Side-chain swaps in a minibinder against an ArnR1-like winged helix-turn-helix protein

The binder covers a mostly helical surface of its target, an ArnR1-like winged helix-turn-helix domain-containing protein from Thermofilaceae. Tryptophan, valine and leucine make much of this patch hydrophobic, while glutamate and arginine add charges of both signs. All structures and outcomes described here are computed predictions, and no binding has been measured.

Target sequence: MIVEVEREVWESVARWLELTGLAKTLWRLREPKPLSRAFGTRNTRHIASVLERLRSAGFVREAVVGNTRYVYLTERACGLLALLGYSSEEVACGDTALRLIRRGASAASATASP

Starting binder, 63 residues: MSSAELLKEYKKQMKELKSVYKELNRLIAGNPKYKGLKKFFKEEYKEPKKRYYKKLKKAEKKN

Here is the predicted structure of the unmutated complex.
């Protein structure tokens, strides 16, 4: 019973994301990206507005590693994308996405390792 | 694409968005678990509505 109501909420959210085109915006973030490359524009006011709304809804999170601010999907966002049929082996969410950000930043500065 | 075709397509899109928006508001009304989602949808609904009215005005001018 409770699971059915929660399912209806998330199905409606997924449909909204599809109808508004925000599903494609979230799909662009299937791999974590620097904030400067996370959206299809460099309009900083627009980016801040979209980011704030997506973050408050629990679809994206931010992480600062070194001098770079990254944007990545939450588990919630990835679940919604999966409901809409958006999937691939590239998708990274939540702690997995954060781990990739930290690993990538470490690897980039540790090229002297080899 | 003609103004009549654009208007028909946009009316269809707005009908679907309005239906989804009403359903979401009904499902999450007053539930603090979904407070962040309620705020999100309220703000997101404003942009498509503005674009719809703009396109409707343009189409009516041509028709």
């Amino acid at each position: 019973m409770i699971v059915e109501v929660e399912r209806e909420v998330w199905e409606s959210v997924a449909r909204w994301l599809e109808l508004t085109g925000l599903a494609k915006t979230l799909w662009r973030l299937r791999e974590p990206k620097p904030l400067s490359r996370a959206f299809g524009t460099r309009n900083t006011r627009h980016i801040a507005s979209v980011l704030e709304r997506l973050r408050s809804a629990g679809f994206v999170r931010e992480a600062v590693v070194g001098n770079t601010r990254y944007v990545y999907l939450t588990e919630r966002a990835c679940g919604l994308l999966a409901l809409l049929g958006y999937s691939s082996e590239e998708v990274a969410c939540g702690d997995t996405a954060l781990r990739l950000i930290r690993r990538g930043a470490s690897a980039a500065s540790a090229t002297a390792s080899p | 694409m003609s103004s009549a075709e654009l208007l028909k397509e946009y009316k269809k899109q707005m009908k679907e968005l309005k239906s989804v928006y009403k359903e979401l508001n009904r499902l999450i009304a007053g539930n603090p678990k979904y407070k962040g989602l309620k705020k999100f949808f309220k703000e997101e609904y404003k942009e498509p509505k503005k674009r719809y009215y703009k396109k409707l005005k343009k189409a009516e001018k041509k028709n």

The binder's first helix lays L17, V20 and Y21 against target W16, and L27 and I28 against target V9. Its second helix sets F40 among hydrophobic target side chains and pairs E44 with target R53. Each variant is compared with its parent, the best design up to that point, and swaps always refer to binder positions.

The predicted binding call for Y34N is a loss. Y34 lies in the loop between the binder's helices and rests on target V9. With asparagine there, the binder cannot be placed reliably, which suggests that a small polar group is a poor substitute for the ring beside this hydrophobic residue. The starting design remains the parent.

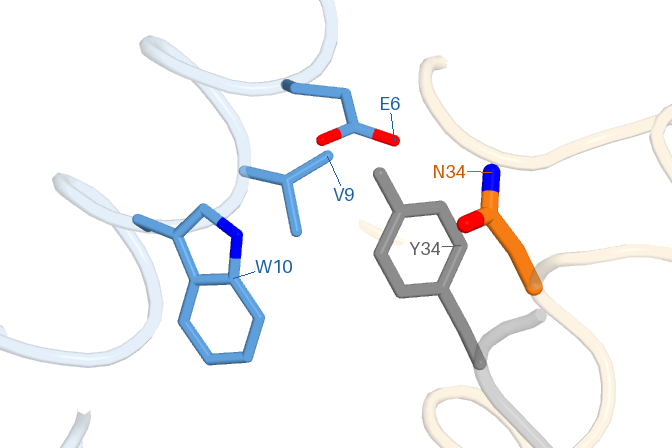
Y34N near target E6, V9 and W10, with the old side chain in gray, the new one in orange and target residues in blue. Only one of the repeated predictions is pictured each time, with dashes for its possible hydrogen bonds; only those that persist from model to model count as bonds in the text.

Judged against the parent, L27I+I28V+G36A+L37V is predicted to diminish binding. In the parent, L27 meets target E8 and V9, I28 meets V9, L37 meets W10 and F59, and G36 grazes S56 and A57. The variant has no dependable bound arrangement and is dropped. Shortening or rebranching the aliphatic side chains may loosen their fit, though no single swap can be blamed.

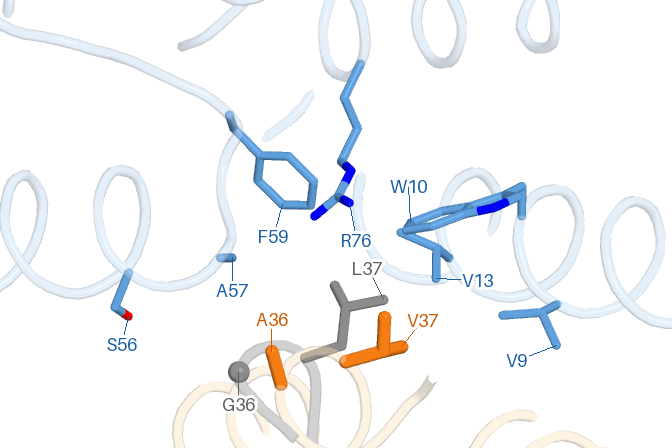
L37V and G36A with target W10, S56, A57 and F59 among the surrounding residues.

The likely effect of E16D+F41V is that modelled binding gets stronger. On the first helix, D16 keeps the contact with target L19. On the second, V41 still touches target W16 but no longer reaches V13. Binder L24 now spreads onto target V13 and W16, and binder V20 onto target L19, while binder L37 leaves target F59. Removing the bulky ring may let the first helix settle closer, although the swaps are not tested separately. Both are carried forward.

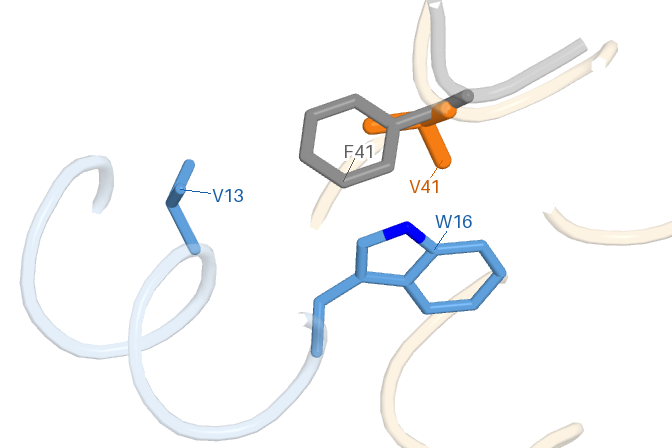
F41V beside target V13 and W16.

When it comes to Y21L+L24I+Y34F+Y45A, predicted binding gets worse. L21 and A45 still touch target W16, but with smaller side chains, and I24 loses that contact. Binder F40 also leaves target L54. F34 adds target W10 and binder Q13 gains a hydrogen bond to the backbone of target L19, yet thinner packing around W16 plausibly outweighs both. The parent is kept.

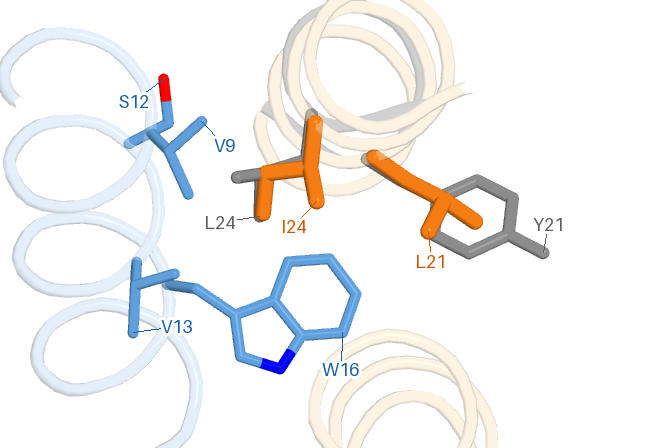
L24I and Y21L with target V9, S12, V13 and W16.

Computed binding places L37P+E44T below the parent. There, L37 covers target W10 and V13, while E44 lies against target W16 and L22 and forms a salt bridge with R53. The variant yields no trustworthy placement and is discarded. Proline may distort the second helix, and threonine lacks the charge for the salt bridge, so either swap could be responsible.

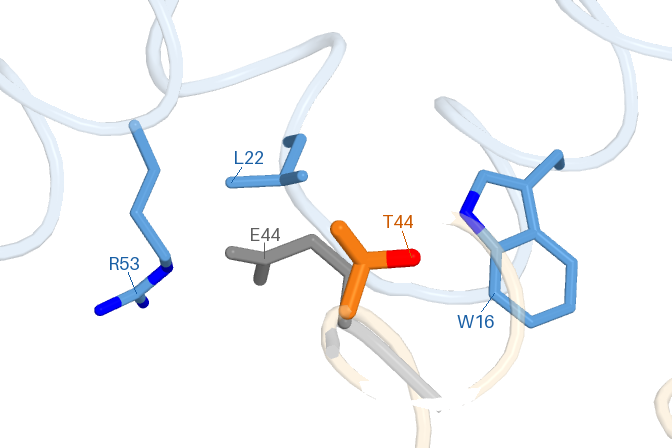
E44T near target W16, L22 and R53, with the variant laid onto the parent's pose.

From what the model says, V20A+I28M+Y34F+L37Y likely diminishes binding. A20 keeps target W16 but gives up R15 and L19, and M28 only brushes target V9. F34 extends to target E6 and W10. Y37 trades target V13 for A57, F59 and R76, hydrogen bonding to R76 and the A57 backbone. These additions apparently do not repay the packing lost along the target helix, and the parent stands.

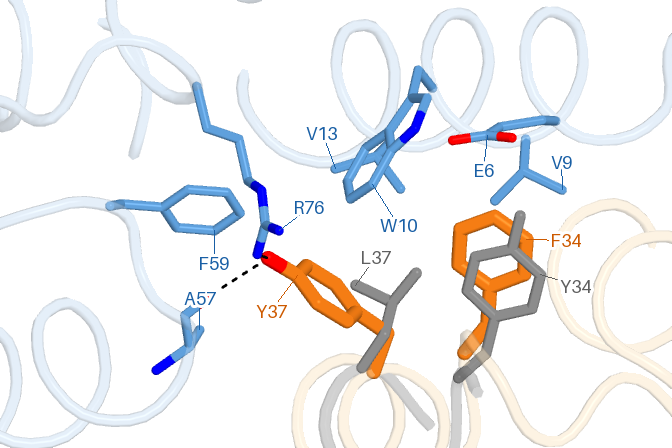
L37Y and Y34F with target V9, W10, V13, A57, F59 and R76.

The predicted call for K62A is no change in binding. Neither lysine nor alanine holds a lasting target contact from this far end of the second helix, which fits the neutral result. The swap is not retained.

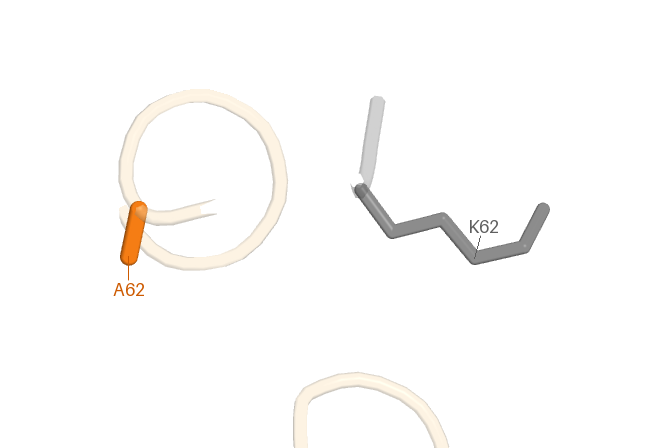
K62A with the parent laid onto the variant's pose and no target residue close enough to draw.

Relative to the parent, P48T confers greatly improved predicted binding. Both proline and threonine contact target T20, but farther along the second helix, binder R51 and Y52 now form hydrogen bonds to the backbone of target T20 and L19, respectively. Proline lacks the amide hydrogen that a regular helix uses, so its removal may let this stretch line up with the target. This variant becomes the parent.

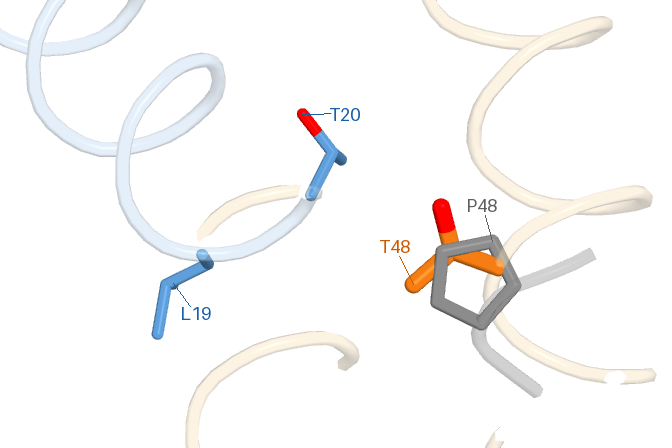
P48T beside target L19 and T20.

The expected effect of L24M+L27V is much weaker binding. The parent's L24 spans target S12, V13 and W16, and its L27 covers target E8 and V9. No reliable complex emerges for the variant, which is dropped. Flexible methionine and short, branched valine may fit this surface less well than the leucines, and valine is also less favorable in a helix.

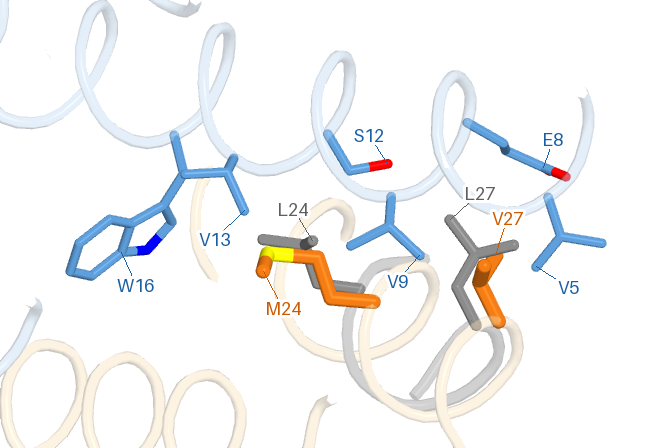
L27V and L24M with target E8, V9, S12, V13 and W16.

With L27W+E43L, modelled binding gets worse. W27 keeps target E8 and V9 and adds V5, while L43 rests against target R53, which the glutamate only skims. The contacts do not explain this loss, and the parent is unchanged.

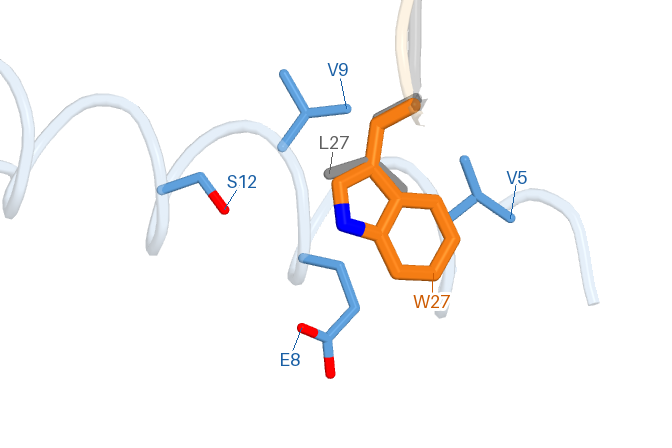
L27W near target V5, E8, V9 and S12.

The prediction for L17E+Y21I+Y34I+E44K places it far below the parent. Binder L17, Y21 and E44 all contact target W16 beforehand, and Y34 contacts target V9. Afterward the binder's position is uncertain. A new charge against the tryptophan, the removal of aromatic rings and a lysine facing positive target R53 could each contribute. None of these swaps is kept.

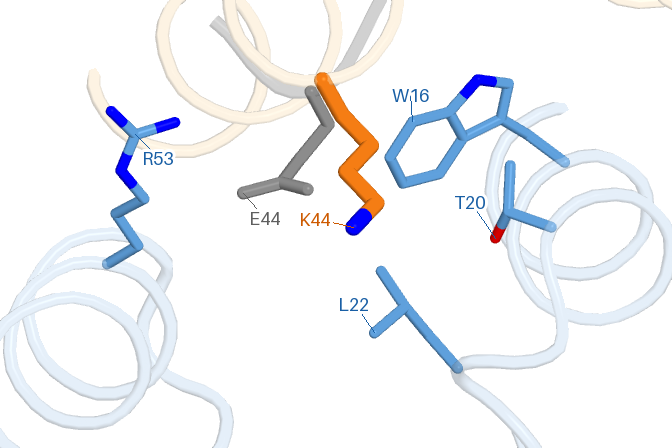
E44K with target W16, T20, L22 and R53.

According to the model, M1Q+V20T+E23K+K55R likely enhances binding. On the first helix, E23 only grazes target S12, whereas K23 forms a salt bridge with target E8. Binder T20 keeps the valine's contacts with target W16 and L19, and binder D16 gains a salt bridge with target R15. Binder positions 1 and 55 make no persistent contact before or after. Better charge pairing is a reasonable explanation, although no swap is isolated. All four pass into the new parent.

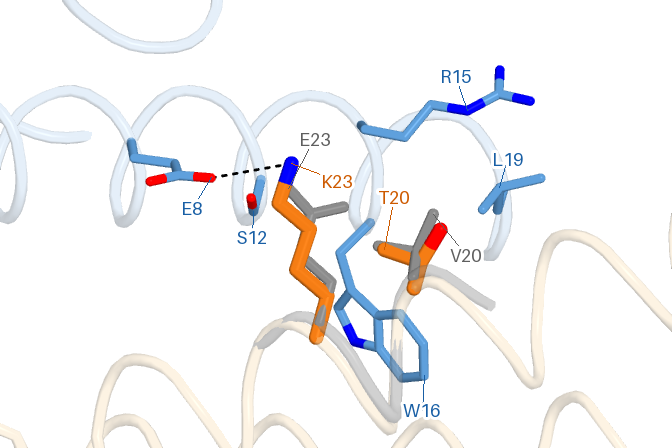
V20T and E23K with target E8, S12, R15, W16 and L19.

The computed binding call for E44K+Y45N is a loss. K44 lies against target W16, T20 and L22 but forfeits the salt bridge to R53, which pairs with binder E47 instead. N45 replaces the tyrosine's packing on target W16 with a hydrogen bond. Binder L17 and Y21 lose that tryptophan, while binder F40 shifts from target L17 toward W16 and R53. The rearranged interface seems a poorer fit, and the parent stays.

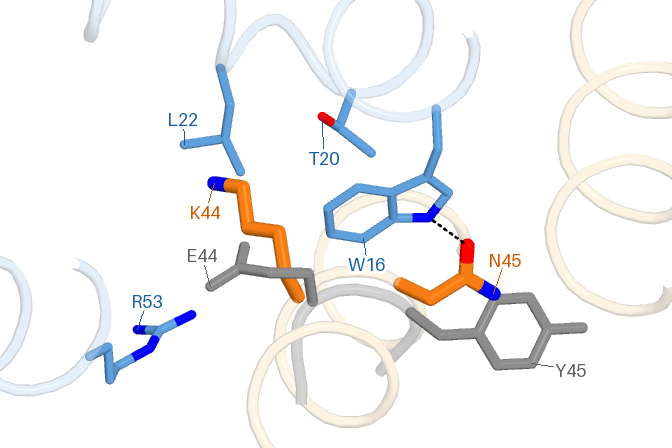
E44K and Y45N near target W16, T20, L22 and R53.

Judged against the parent, E43I confers essentially no change in predicted binding. Either side chain makes only glancing contact with target R53, suggesting a peripheral position on the second helix. Binder E44 loses its packing against R53 without evident cost. The swap is not adopted.

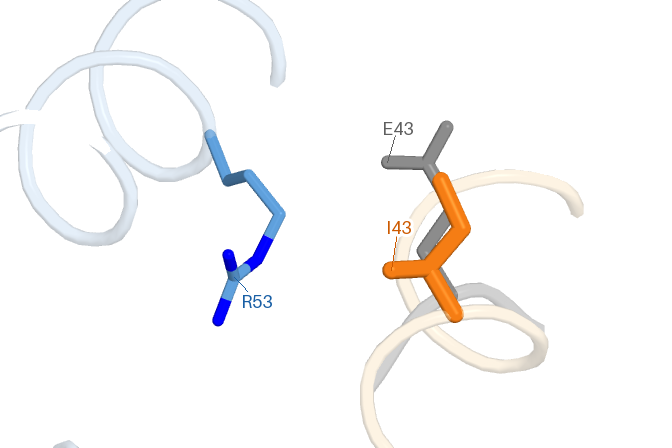
E43I beside target R53.

Binding with N31K+E43I is expected to be neither stronger nor weaker. In the loop, N31 has no stable target partner and K31 merely brushes target V5. I43 now packs against target R53 as binder E44 ceases to, so one contact may simply offset the other. The parent is retained.

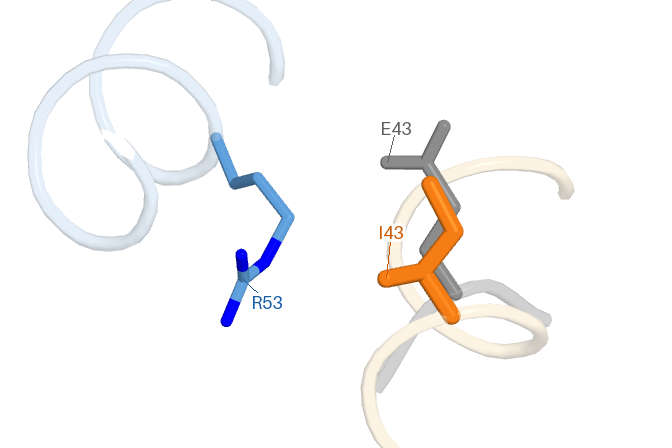
E43I from the N31K+E43I variant, beside target R53.

When it comes to Y21R+L27Y+I28F+L37K, predicted binding gets far worse. R21 still meets target W16 and Y27 adds a hydrogen bond to target E8, but binder K23 loses its salt bridge to E8 and binder T20 leaves target L19. F28 scarcely reaches target V9 and V13. K37 abandons target W10 and V13 for A57, bonding to its backbone, and binder F40 picks up target W16. The new polar contacts appear to be a poor exchange for hydrophobic packing and a charge pair, and the variant is dropped.

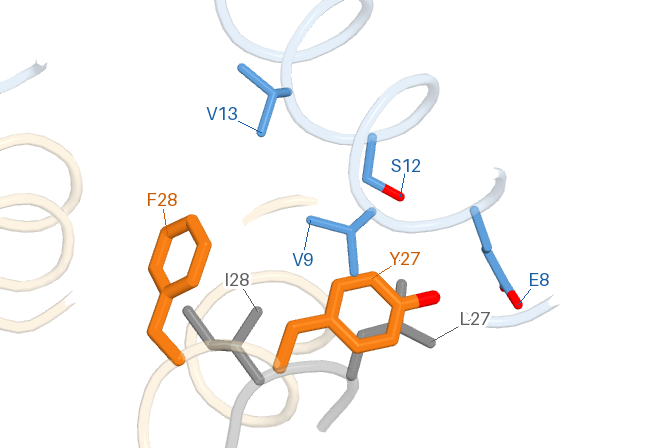
L27Y and I28F with target E8, V9, S12 and V13.

The best design overall carries M1Q+E16D+V20T+E23K+F41V+P48T+K55R. It is predicted to bind far better than the starting design, and its interface is modelled with confidence.

Final binder: QSSAELLKEYKKQMKDLKSTYKKLNRLIAGNPKYKGLKKFVKEEYKETKKRYYKRLKKAEKKN

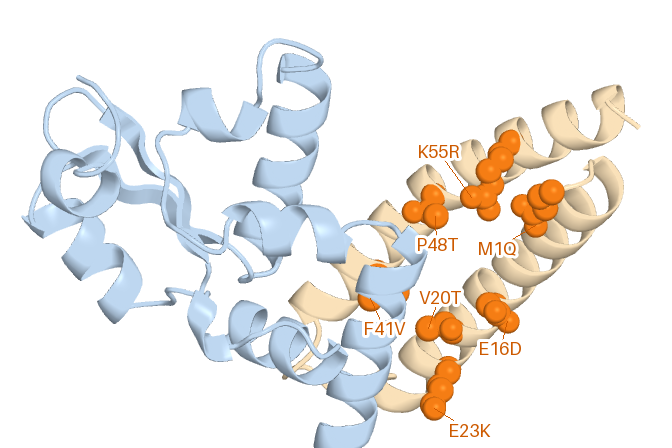
The whole final complex, with the target in pale blue, the binder in pale orange and side chains that differ from the start as orange spheres.

The predictions favor a binder that covers the target's hydrophobic stripe closely. Binder L17, T20, Y21, L24, V41 and Y45 surround target W16, while L27, I28, Y34 and L37 together cover target V9, W10 and V13. Binder F40, never varied, sits among target L17, L22, L54, A57 and F59. The favored pattern keeps leucine at binder positions 24, 27 and 37, isoleucine at 28 and tyrosine at 21, 34 and 45, although only position 34 among these is tested alone. Valine is large enough at 41.

Around that core, the predictions favor complementary charges, with binder D16, K23, K33 and E44 facing target R15, E8, E6 and R53, respectively. The clearest single preference is for threonine over proline at binder position 48, accompanied by hydrogen bonds from R51 and Y52 to the target backbone. Binder positions 31, 43 and 62 seem to offer little. The changes to avoid, on this computed evidence, are proline in the contacting part of the second helix, loss of the negative charge at 44, and trading well-fitted hydrophobic side chains for extra bulk or new polar contacts.